Engineer: What surface of the target does this binder cover?

Analyst: A patch of helices, loops and strands on bacterial aminodeoxychorismate/anthranilate synthase component 2, where tyrosines, leucines and histidines lie among charged residues. Every structure and binding effect here is a computed prediction, not a measurement.

Engineer: The target sequence is: MIALIDNYDSFTFNVYDYLARQCDVRVFRNTDSLESMKGIGATGIVISPGPSHPAHSLLSLQAIDYFKDKVPVLGICLGMQAIGYYFGKPIRRARSIMHGKVDRMDHYGGTLFDGIDREFQAVRYHSLVVECDDRDLKVCAISRSDGEVMAFEHRSAKVFGLQFHPESYATPDGMRFIKNFLEVCNGNC

The starting minibinder, 65 residues long, is: GKKEEAERIIEELKKENEALMEFEEEDGTIYVAFYNKKTKEFVPFEYDAETDEIEVQTINFDKFR

How do you rate the binder changes Val32Ala, Ala33Gly and Phe64Leu together?

Analyst: Harmful to predicted binding. Ala33, on the binder's second strand, rests against target Tyr85, while neighbouring Val32 and loop residue Phe64 make no steady contact. All three side chains shrink, which may loosen the fold, but the design has no reliable pose to show it.

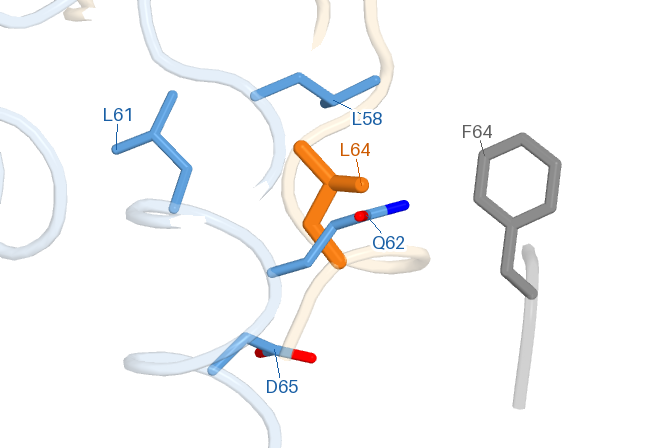
Phe64Leu overlaid on the earlier pose, with the old side chain gray, the new orange, and target Leu58, Leu61, Gln62 and Asp65 blue. Here and below, any dashes link polar atoms that lie close in one sampled model; some don't hold up in repeat predictions, and the text doesn't count them.

Engineer: How does Ala33Gly with Tyr35Arg fare against the current lead, still the starting design?

Analyst: It is predicted to fare worse. The second strand loses the methyl against target Tyr85 and the ring against target Gly88. Where the replacements sit is uncertain.

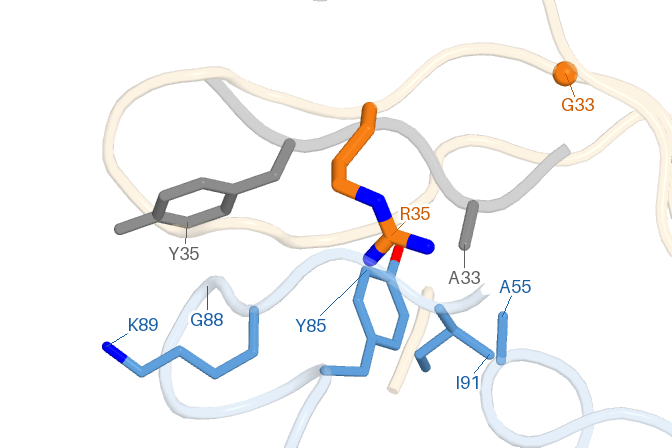
Ala33Gly and Tyr35Arg overlaid on the earlier pose near target Tyr85 and Gly88.

Engineer: Is the design with Val43Tyr and Phe61Asn the better binder?

Analyst: No, predicted worse, with no dependable pose. Third-strand Val43 only grazes target Tyr85, but the binder's loop residue Phe61 nestles among target Leu61, Gln62, Asp65 and Tyr86. A small, polar asparagine probably fills that space poorly.

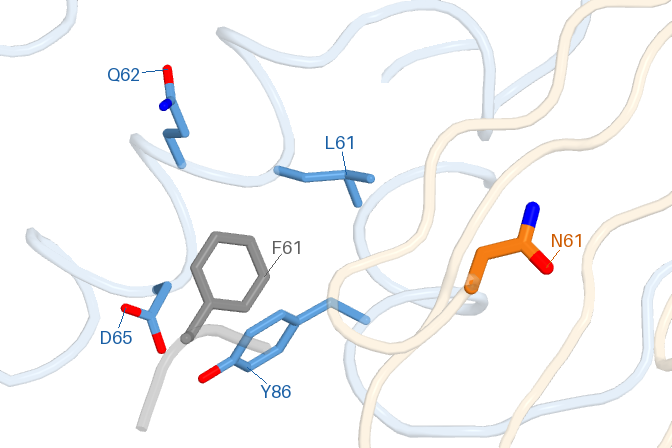
Phe61Asn overlaid on the earlier pose near target Leu61, Gln62, Asp65 and Tyr86.

Engineer: Do Met21Leu and Ile59Thr damage the interface?

Analyst: Yes, predicted binding suffers. First-strand Met21 touches target His53, Pro54 and Ile91, and loop residue Ile59 meets target Leu58. Branched leucine may fit less easily, and threonine offers less nonpolar surface, though the new placement is unresolved.

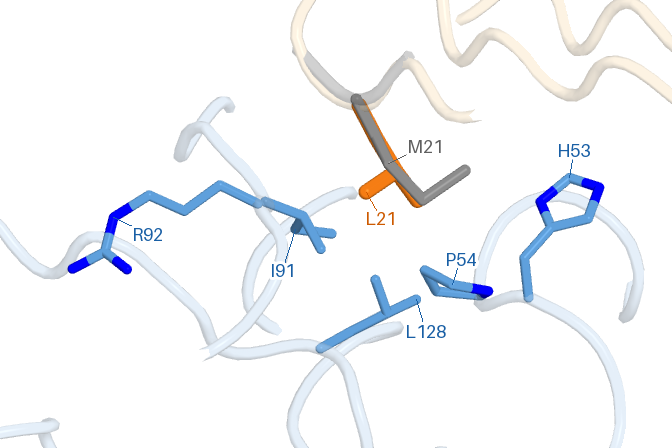
Met21Leu overlaid on the earlier pose near target His53, Pro54 and Ile91.

Engineer: Would you expect Phe23Met, Phe42Val and Phe61Ser to help?

Analyst: No, they are expected to hinder engagement. First-strand Phe23 lies against target His53, Arg93 and Leu128, and third-strand Phe42 against target Tyr85 and Tyr86. Losing both rings along with Phe61 plausibly removes too much packing, and no clear pose emerges.

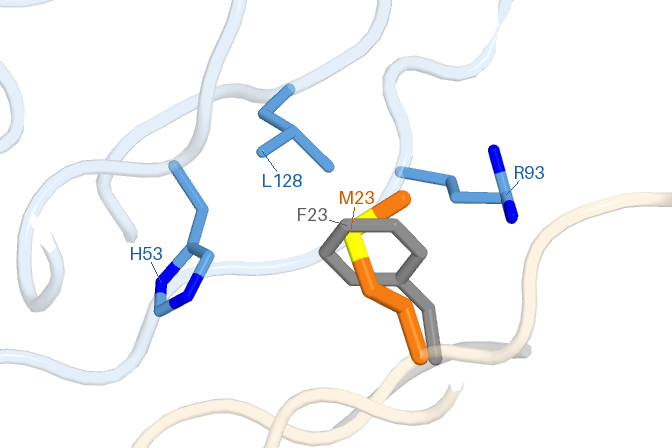
Phe23Met overlaid on the earlier pose near target His53, Arg93 and Leu128.

Engineer: How do you rate Glu22Leu, Phe61Gln and Arg65Ser?

Analyst: Harmful, the predictions suggest. First-strand Glu22 only brushes target Ile91. The likelier cost is in the binder's loop, which gives up the Phe61 ring and Arg65's salt bridge to target Asp65. The new contacts can't be established.

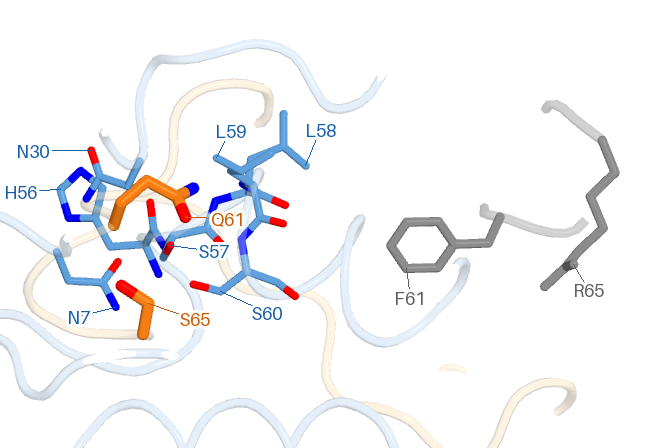
Phe61Gln and Arg65Ser overlaid on the earlier pose, with target His56, Ser57 and Leu58.

Engineer: How does combining Ala33Gly, Tyr35Arg and Phe42Leu fare?

Analyst: Far better in predicted binding, and all three carry forward in the current lead. Leu42 keeps target Tyr85 and Tyr86 and also reaches target Leu61. Gly33 only skims Tyr85, while Arg35 still covers target Gly88. Elsewhere, binder Phe64 gains a backbone hydrogen bond to target Lys38, and binder Glu24 loses one to target Arg93.

The other two changes fare worse without Phe42Leu, so leucine makes the difference in this background, perhaps by fitting the hydrophobic patch better than a flat ring.

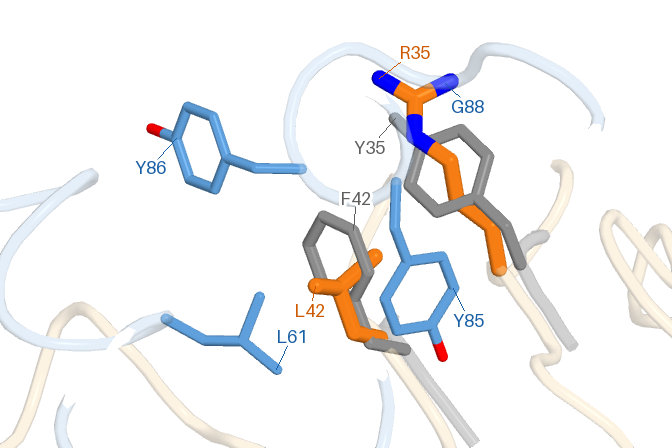
Phe42Leu and Tyr35Arg with target Leu61, Tyr85, Tyr86 and Gly88.

Engineer: Does adding Phe23Ile and Glu46Lys give a better binder?

Analyst: Yes, predicted better, and both join the current lead. Ile23 keeps target Arg93 and Leu128 and trades Arg92 for His53. On the third strand, Lys46 lies against target His56, where glutamate made a hydrogen bond. Binder Met21 and Glu25 pick up packing with His53, and Glu24 regains its backbone bond. Compact isoleucine may let the first strand settle closer, but neither change is tested alone.

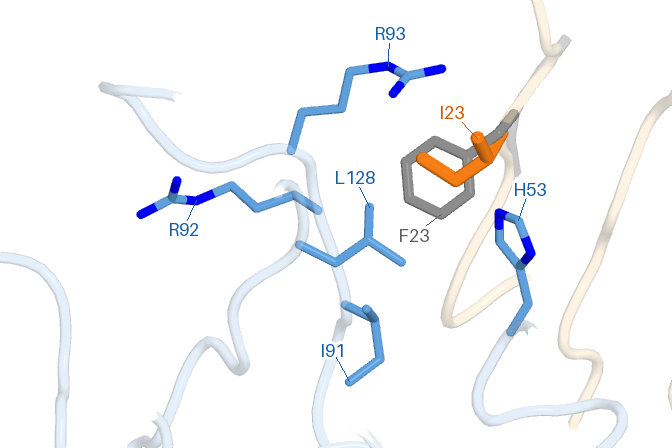
Phe23Ile with target His53, Arg92, Arg93 and Leu128.

Engineer: Do Glu25Met, Phe45Tyr and Arg65Gln damage the interface?

Analyst: Yes, predicted binding suffers greatly. First-strand Glu25 hydrogen-bonds to target His53 and forms a salt bridge with target Arg93, while methionine holds neither. Third-strand Tyr45 loses Phe45's backbone bond to target His56, and Gln65 replaces the salt bridge to target Asp65 with a hydrogen bond. The lost charge pairs probably matter.

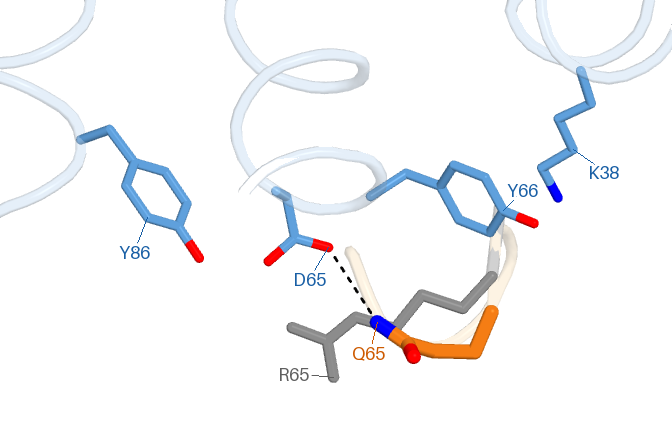
Arg65Gln with target Lys38, Asp65, Tyr66 and Tyr86.

Engineer: Would you expect Tyr31Leu and Gly33Leu to help?

Analyst: No, they are expected to hinder engagement severely. Second-strand Tyr31 leans on target His53 and His56, and Gly33 lies just at target Ala55 and Tyr85. Without a trustworthy pose, I can only infer lost ring packing at one position and crowding at the other.

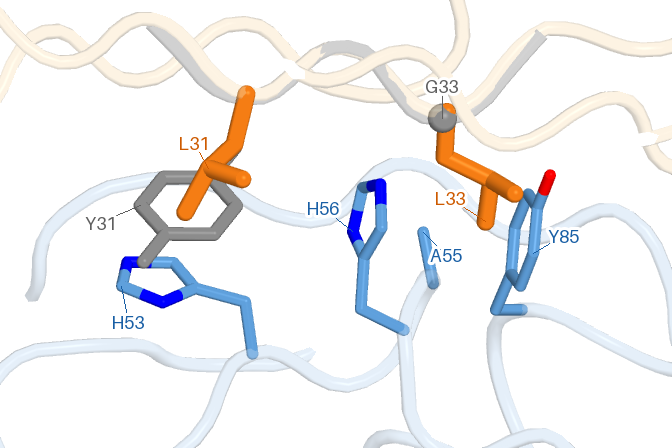
Tyr31Leu and Gly33Leu overlaid on the earlier pose near target His53, Ala55, His56 and Tyr85.

Engineer: How do you rate Glu25Ser with Leu42Met?

Analyst: Very harmful to modelled binding. Short, uncharged Ser25 loses target His53 and Arg93, whereas Met42 keeps leucine's partners. That points toward position 25, although binder Pro44, Lys46 and Phe61 also lose some packing, and methionine could contribute.

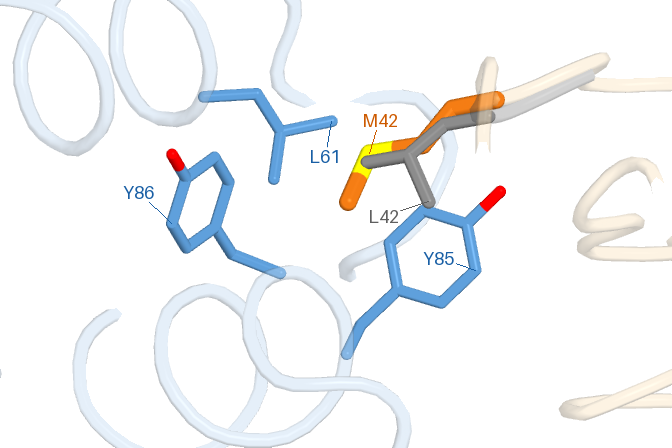
Leu42Met with target Leu61, Tyr85 and Tyr86.

Engineer: How do Leu20Phe and Leu42Ser fare against the current lead?

Analyst: Far worse, by prediction, with no settled pose. First-strand Leu20 sits against target Tyr85, Gly88 and Pro90, and its backbone pairs with that of target Ile91. A ring might disturb that fit, while serine is probably too small and polar for Leu42's patch.

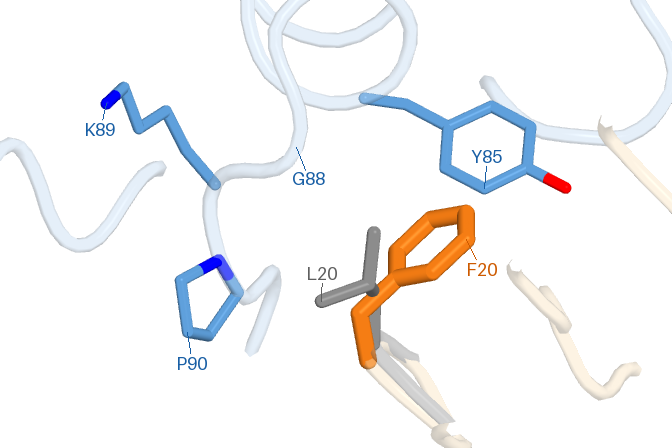
Leu20Phe overlaid on the earlier pose near target Tyr85, Gly88 and Pro90.

Engineer: Is the design with Gly33Tyr and Phe61Ile the better binder?

Analyst: No, predicted far worse. Tyrosine may crowd target Ala55 and Tyr85, and isoleucine, though hydrophobic, may not span Phe61's site beside target Tyr86. The placement is too uncertain to confirm either idea.

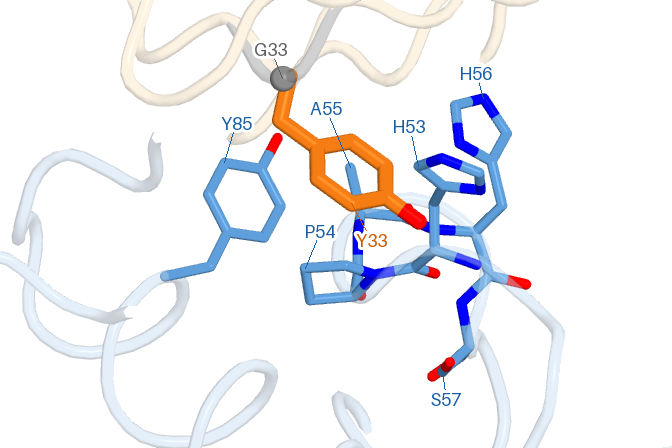
Gly33Tyr overlaid on the earlier pose near target Ala55, His56 and Tyr85.

Engineer: Do Glu25Tyr, Gly33Lys and Phe34Tyr damage the interface?

Analyst: Yes, computed binding suffers badly. The charge facing target Arg93 disappears, and a long side chain replaces glycine. Second-strand Phe34 bonds to target Tyr85 through its backbone, which tyrosine could also do, but no reliable pose shows whether it does.

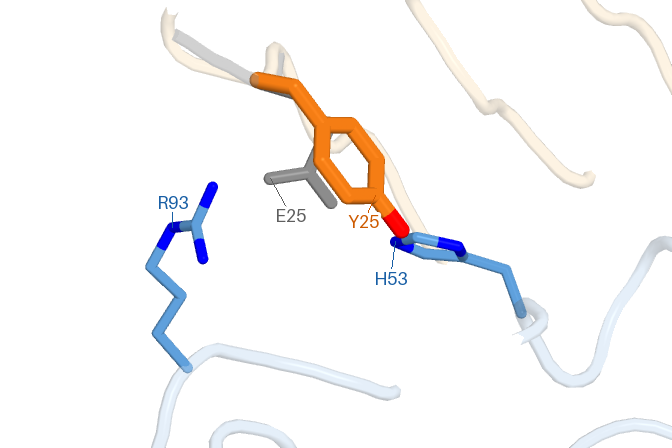
Glu25Tyr overlaid on the earlier pose near target His53 and Arg93.

Engineer: Would you expect Met21Tyr and Ile59Tyr to help?

Analyst: No, they are predicted to hinder engagement greatly. Tyr21 leaves target His53 but gains Ala55 and Tyr85, including a hydrogen bond to Ala55's backbone. Tyr59 still meets target Leu58. Meanwhile, binder Glu25, Leu42 and Pro44 lose packing with target His53, Leu61 and His56, respectively. The larger rings may gain local contacts at the expense of the wider fit.

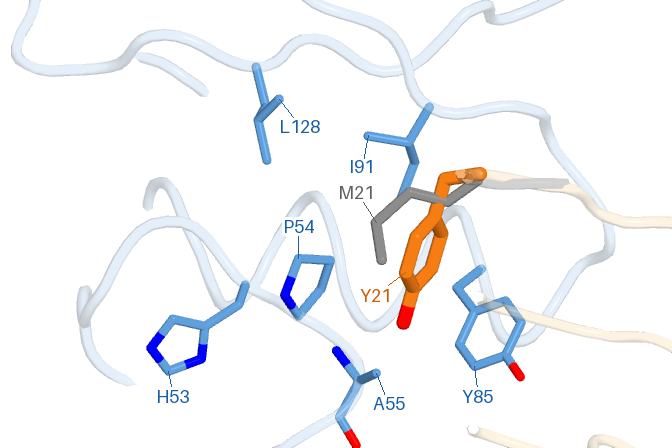
Met21Tyr with target His53, Pro54, Ala55, Tyr85 and Ile91.

Engineer: How do you rate Leu20Asn with Tyr31His?

Analyst: Very harmful to predicted binding. Asparagine puts a polar amide where leucine meets target Tyr85 and Pro90, and histidine offers target His53 and His56 a smaller ring. Both may weaken packing, though the new contacts are unknown.

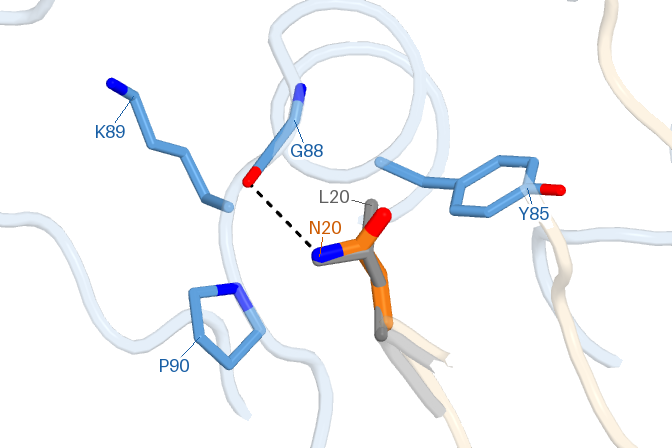
Leu20Asn with target Tyr85, Gly88, Lys89 and Pro90.

Engineer: Which design is best overall?

Analyst: The one carrying Phe23Ile, Ala33Gly, Tyr35Arg, Phe42Leu and Glu46Lys. It is predicted to bind far better than the start, with a confidently modelled interface. Its sequence is: GKKEEAERIIEELKKENEALMEIEEEDGTIYVGFRNKKTKELVPFKYDAETDEIEVQTINFDKFR

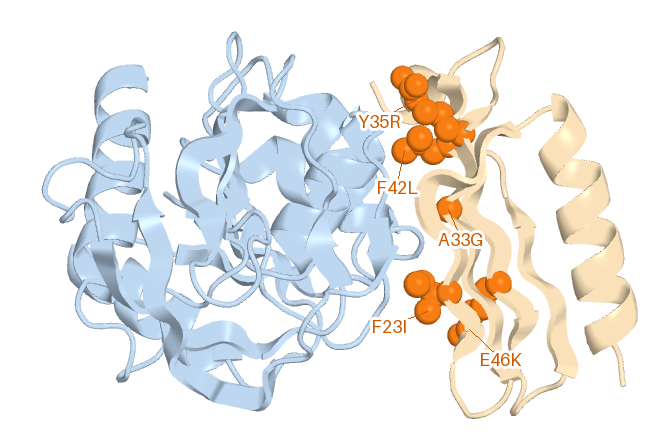
The final complex, with the target pale blue, the binder pale orange and the changed side chains as orange spheres.

Engineer: What does this target want from a binder?

Analyst: The predictions most clearly favor leucine at binder position 42, against target Leu61, Tyr85 and Tyr86, at least alongside Gly33 and Arg35. They also favor nonpolar Leu20, Met21 and Ile23 along the first strand, Ile59 against target Leu58, and aromatic rings at position 31, facing the target's histidines, and position 61, beside target Tyr86. Complementary charges appear useful too, with binder Glu25 facing target Arg93 and binder Arg65 facing target Asp65.

They argue against bulk at binder position 33, larger rings at 20 and 21, small polar residues at 20, 42 or 61, and removing those salt bridges. Most of these changes come in combination, so each single preference remains an inference.